An exposed β-strand edge asks two things of a binder: partners for its backbone hydrogen-bonding groups, and side chains that fit the surface alongside. In this target, an AsnC/Lrp ligand-binding domain-containing transcription regulator, that surface was a helical face mixing greasy and polar residues, with arginines nearby. All structures and binding effects described here were predicted by computation, and none was measured.

Target sequence: MILGHRLRLDPAKLGRGLQALLSVQVRPHRRELVGPFVERIRALPESLTVFHLTGPDDYLVHVAVADMTDLQRLVLDEFTSRREVARVETRLIFQQWDCGPMLPPSPTAQTG

Starting minibinder sequence: SNYRLVGLNATADVDEENGYVYFRGYAYLLDEDDGRIRPLSIFWIYKREDDKYRLVYAKEKLQ

This is the structural model for those sequences.
Amino acid sequence: MILGHRLRLDPAKLGRGLQALLSVQVRPHRRELVGPFVERIRALPESLTVFHLTGPDDYLVHVAVADMTDLQRLVLDEFTSRREVARVETRLIFQQWDCGPMLPPSPTAQTG
Amino acid sequence: SNYRLVGLNATADVDEENGYVYFRGYAYLLDEDDGRIRPLSIFWIYKREDDKYRLVYAKEKLQ
Repeated sequence: MILGHRLRLDPAKLGRGLQALLSVQVRPHRRELVGPFVERIRALPESLTVFHLTGPDDYLVHVAVADMTDLQRLVLDEFTSRREVARVETRLIFQQWDCGPMLPPSPTAQTG
Repeated sequence: SNYRLVGLNATADVDEENGYVYFRGYAYLLDEDDGRIRPLSIFWIYKREDDKYRLVYAKEKLQ
């Protein structure tokens, strides 16, 4: 059990006791820098998934870190340090539920 | 009291021109003695110096 409960302090076992979603807004006039930025974020050991979004935020990054200090350092050092980044919103993940495998749609039993 | 971090909603806004980052929002702390969740408002300002950030202002208030 990693999330939704307090993690006991066992950094050797997990090394990353907090998970968060980072919503990243990129400056429109810096778009040429976005490709290298995304490649850099995808390569971070803290990054679990990167989504490119429609809407006001450009990217959503799922990260895992050891604690609040590491989360803040990650945001400052790897996100807000980049000139293309205007804003980062951080939310902790309390729980994550898996909803089972994606099944194909059931055929209609009475297809004419 | 003994507090445990149970939530965070915070935003880092980047003033690229002047080299500041404004970190503001709420951390949510569970008071393990009485089970109440108390918001901690945070407002931190970092100044970019070369490739590092230095904290130049910090205010926290337990609600």

The binder's first strand paired with the target's A86, V88, T90 and L92, while its other strands covered the target's Q72, L76, T80 and S81. Each candidate was built on and compared with the best design so far, called the reference. All mutations were in the binder.

## Candidate 1: positions 9 and 16

In N9->H + E16->P, the asparagine had only grazed the target's strand, while the glutamate had formed salt bridges with target R27 and R30. Predicted affinity improved greatly, and this became the reference. Binder H9 hydrogen-bonded to target E89 and lay against R91, and binder P16 rested on target R27. The new strand contacts may have outweighed the lost salt bridges, though the two mutations were not separated.

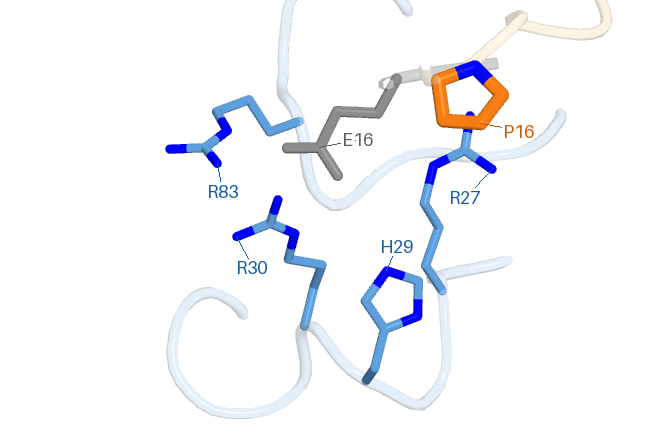
E16->P near target R27, R30 and R83, with the old side chain in gray, the new one in orange and target residues in blue. Dashes in these pictures mark polar contacts in a single prediction; only those that persist from model to model count as bonds in the text.

## Candidate 2: positions 5 and 15

L5->R + D15->H replaced a leucine lying on target M68 and L92 and an aspartate that brushed R27. Relative to the reference, the pair made a far poorer predicted binder. No reliable pose emerged, perhaps because arginine brought charge to a greasy patch.

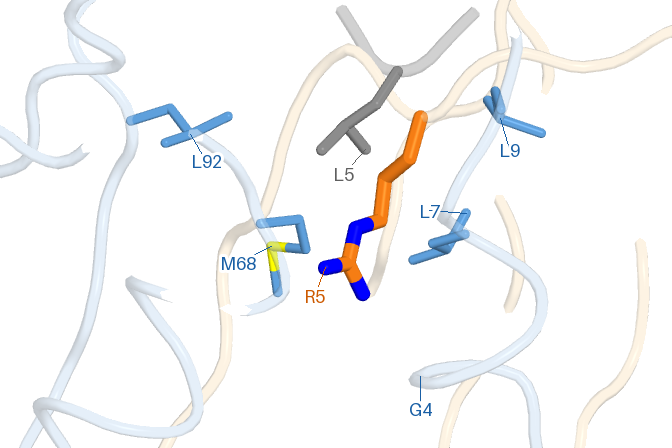
L5->R, overlaid on the earlier pose, near target M68 and L92.

## Candidate 3: positions 16 and 55

P16->A + L55->A shortened the proline on target R27 and a leucine with no persistent target contact. The model judged binding about equivalent, and the reference stayed. Binder A16 hardly reached target R27, suggesting that this contact mattered little.

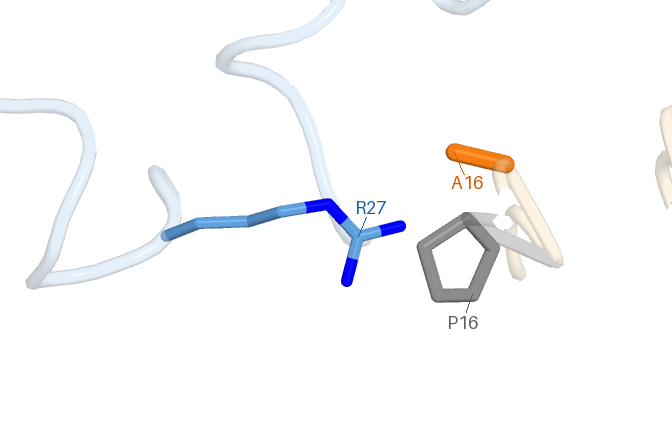
P16->A beside target R27.

## Candidate 4: positions 7 and 8

G7->A + L8->V altered a glycine that skimmed target L92 and a leucine that sat on M68 and L92 while pairing with the L92 backbone. Predicted affinity declined sharply. The model found no dependable pose. The strand may have needed glycine's flexibility, leucine's reach, or both.

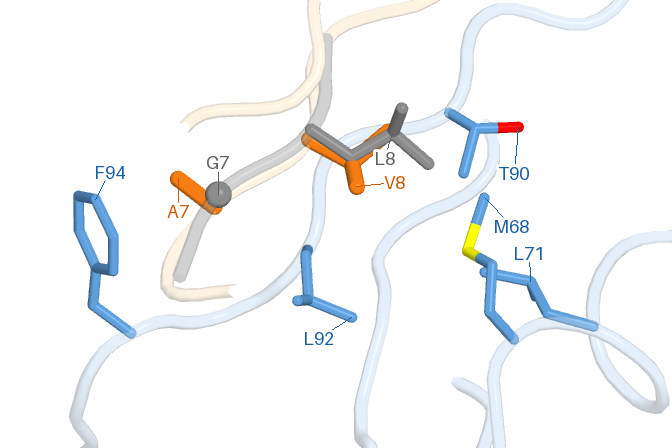
L8->V and G7->A near target M68, T90 and L92.

## Candidate 5: positions 10 and 55

Before A10->Q + L55->Q, the alanine had offered only a backbone hydrogen bond to target T90, and the leucine no lasting contact. The pair made a better predicted binder, which became the reference. Binder Q10 kept the backbone bond, packed against target T90 and hydrogen-bonded to Q72, while binder F23 settled onto target V75 and L76. A glutamine bridging the target's strand and helix could explain the gain, although binder Q55, still out of contact, might have helped indirectly.

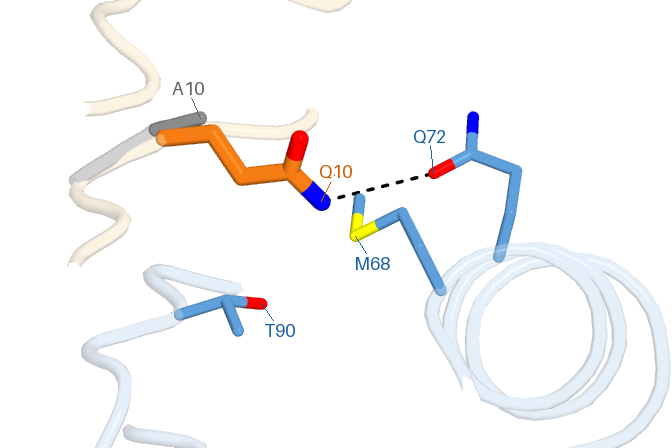
A10->Q among target M68, Q72 and T90.

## Candidate 6: positions 12 and 46

A12->D + Y46->P changed an alanine paired with the backbone of target V88 and a tyrosine touching Q72 and L76. Computed binding was judged far worse. There was no trustworthy pose. Aspartate probably faced a nonpolar surface, and proline, lacking an amide hydrogen, could have disrupted the binder's third strand.

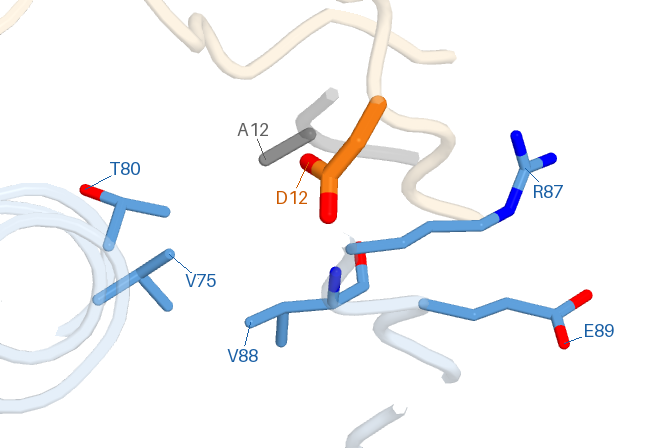
A12->D, overlaid on the earlier pose, near target V75, T80 and V88.

## Candidate 7: positions 7 and 21

G7->I + V21->M enlarged the glycine near target L92 and F94 and a valine resting on L76 and T80. Predicted affinity fell steeply. Binder M21 kept the valine's partners, but the pose shifted: binder I7 met target M68 and Q72, and binder L5 and L8 both left M68. The added bulk may have displaced this end of the strand.

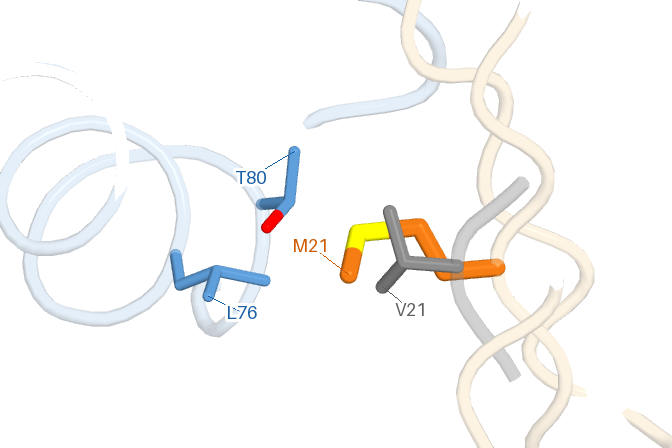
V21->M against target L76 and T80.

## Candidate 8: positions 10 and 12

Q10->N + A12->V shortened the glutamine bonded to target Q72 and branched the alanine opposite V88. The result was a much poorer predicted binder than the reference. No convincing pose was found. Asparagine may have fallen short of the target's helix, or valine may have crowded the paired strands.

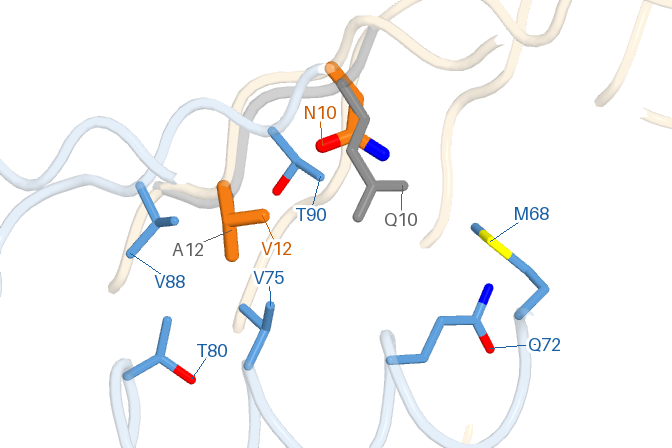
A12->V and Q10->N near target Q72, V88 and T90.

## Candidate 9: positions 13 and 44

D13->I + W44->I replaced an aspartate salt-bridged to target R87 and a tryptophan lying on Q72. The model rated binding worse. Both isoleucines made only glancing contact, and binder Q10 stopped packing on target T90. Aliphatic side chains may have suited these polar neighbors poorly.

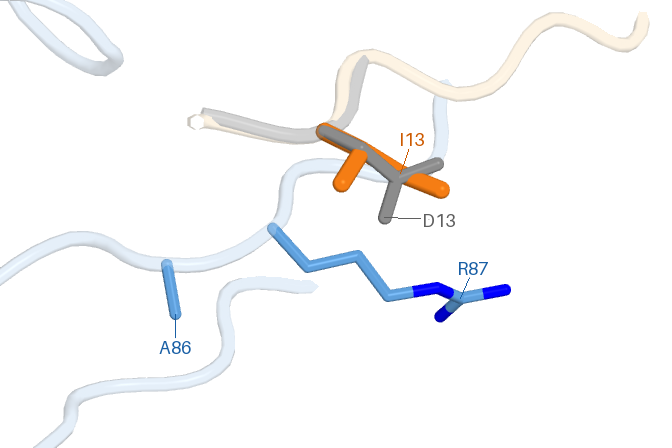
D13->I beside target A86 and R87.

## Candidate 10: positions 16 and 44

P16->E + W44->E put glutamates in place of the proline on target R27 and the tryptophan on Q72. Predicted affinity held roughly steady, and the reference was kept. Binder E16 regained salt bridges to target R27 and R30, and binder E44 hydrogen-bonded to target Q72. Both positions seemed tolerant, although opposing effects could have canceled.

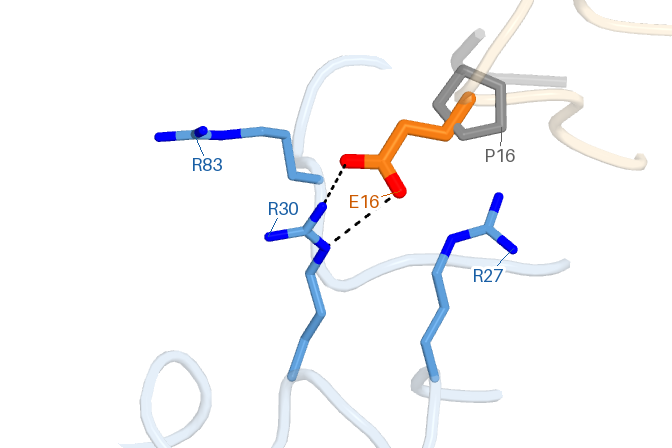
P16->E near target R27, R30 and R83.

## Candidate 11: positions 9 and 14

H9->D + V14->Y changed the histidine bonded to target E89 and a valine that nestled against T80 and A86, its backbone bonded to A86 and R27. This made a far weaker predicted binder. No pose could be assigned with confidence. Aspartate could have repelled target E89, and tyrosine may have been too large.

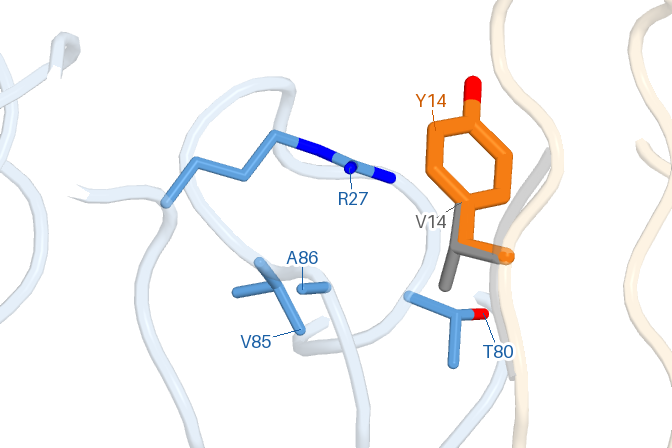
V14->Y, overlaid on the earlier pose, near target R27, T80 and A86.

## Candidate 12: positions 8 and 48

L8->D + R48->K exchanged the leucine on target M68 and L92 and an arginine bonded to the backbone of S81. Modelled binding was judged much worse. The complex had no reliable pose. Burying a carboxylate in the greasy patch seemed the likelier cause, though lysine also lacks arginine's broad hydrogen-bonding head.

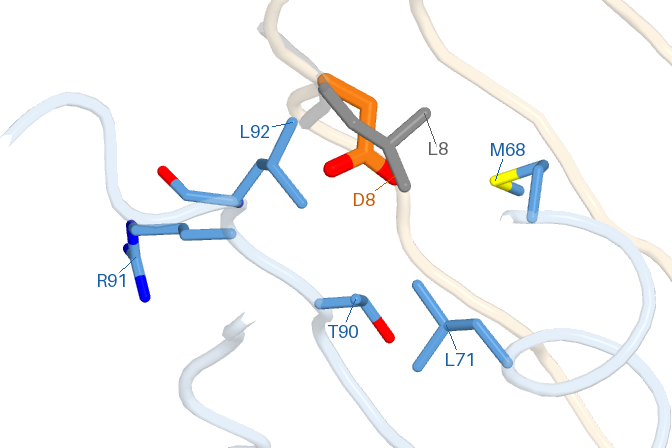
L8->D, overlaid on the earlier pose, near target M68, L71 and L92.

## Candidate 13: positions 5 and 8

L5->F + L8->W made aromatics of both leucines covering target M68 and L92. Predicted affinity declined. Binder W8 touched both residues but lost the backbone bond to target L92, and binder F5 reached only L92. The larger rings apparently fitted at the expense of strand pairing.

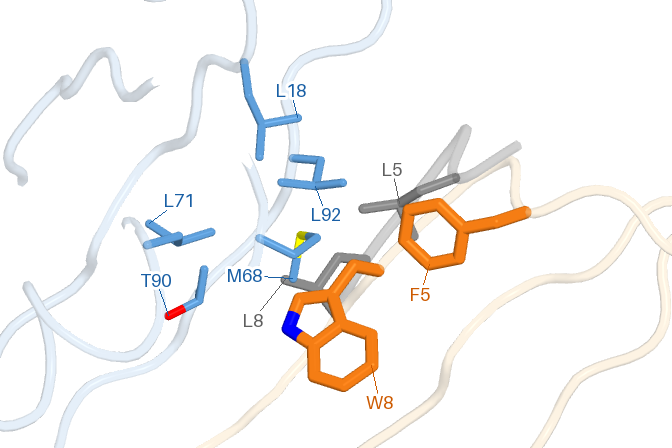
L8->W and L5->F near target M68, L71 and L92.

## Candidate 14: positions 7 and 12

G7->M + A12->W enlarged the glycine skimming target L92 and F94 and the alanine paired with V88. Against the reference, this was a far poorer predicted binder. Binder W12 packed widely, on target Q72, V75, L76, T80 and V88, while binder M7 scarcely touched the target. However, binder L5 left target M68 and L92, and binder L8 lost its backbone bond. Extra packing seemingly could not repay a loosened strand end.

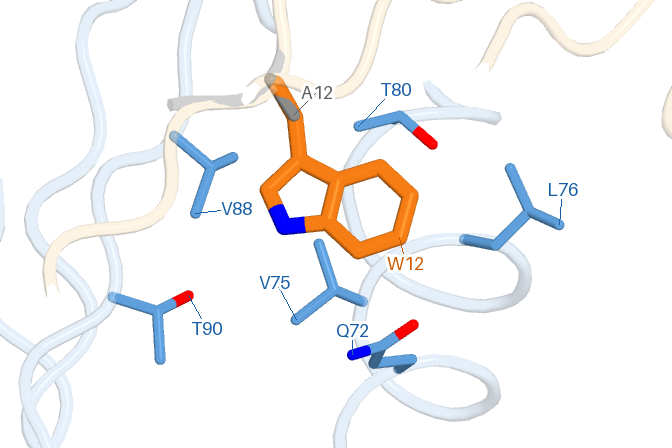
A12->W among target V75, L76, T80 and V88.

## Candidate 15: positions 13 and 53

D13->K + Y53->R replaced the aspartate bridging to target R87 and a tyrosine that lay on L76 and S81 and bonded to the T80 backbone. The model judged binding far worse. Binder K13 lay against target R87 with no salt bridge, and binder R53 gained one to target D77 but came close to R73. Placing positive charges beside arginines and losing the ring may both have hurt.

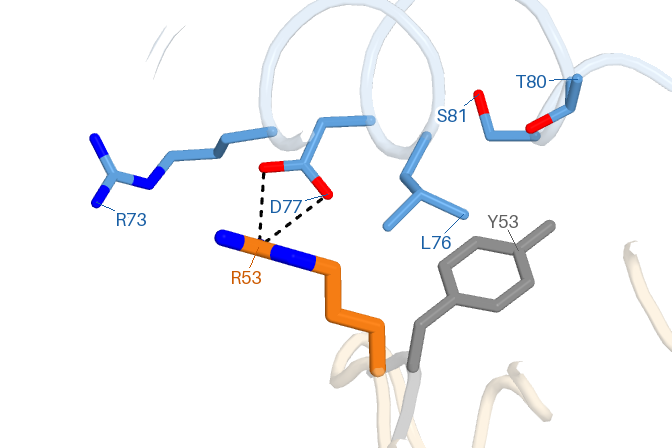
Y53->R near target R73, L76 and D77.

## Candidate 16: positions 11 and 13

T11->V + D13->E changed a threonine lying on target R87 and E89 and the aspartate salt-bridged to R87. Predicted affinity improved, making this the reference. Binder V11 kept the threonine's contacts, while binder E13 only brushed target A86 and R87, so that salt bridge was dispensable here. The contacts did not explain the gain, though valine's preference for strands may have contributed.

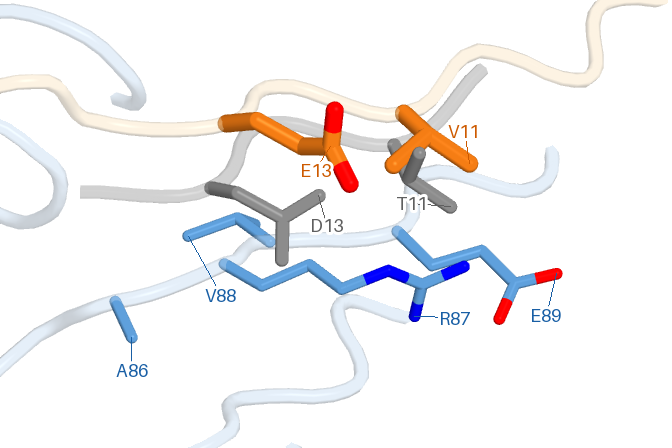
T11->V and D13->E near target R87 and E89.

## What the predictions favor

Candidate 16 was the best overall, with a confidently modelled interface and far better predicted binding than the start. It carried N9->H + A10->Q + T11->V + D13->E + E16->P + L55->Q.

Final sequence: SNYRLVGLHQVAEVDPENGYVYFRGYAYLLDEDDGRIRPLSIFWIYKREDDKYRQVYAKEKLQ

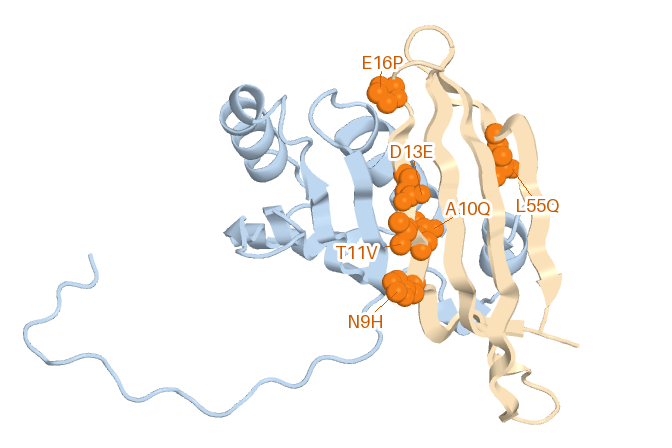
The final complex, with the target in pale blue, the binder in pale orange and side chains that differ from the start as orange spheres.

Because mutations came in pairs, preferences at single positions remain inferences. The predictions favor an unbroken strand pairing, from binder positions 8, 10, 12 and 14 to target L92, T90, V88 and A86. Along that binder strand, they favor leucines at 5 and 8 for the greasy patch around target L92, glycine at 7, alanine at 12 and compact valines at 11 and 14. They also favor histidine at 9 for target E89, glutamine at 10 for target Q72, and an acid at 13, even without a salt bridge.

Over the target's helix, the best model kept binder V21, F23, Y46 and Y53 around target L76, and binder R48 at the backbone of target S81. Binder positions 16 and 55 appeared permissive, and 44 accepted tryptophan or glutamate. The predictions argue against charge in the greasy patch, positive residues beside the target's arginines, proline within a binder strand, and added bulk at binder positions 7, 8, 12 or 14.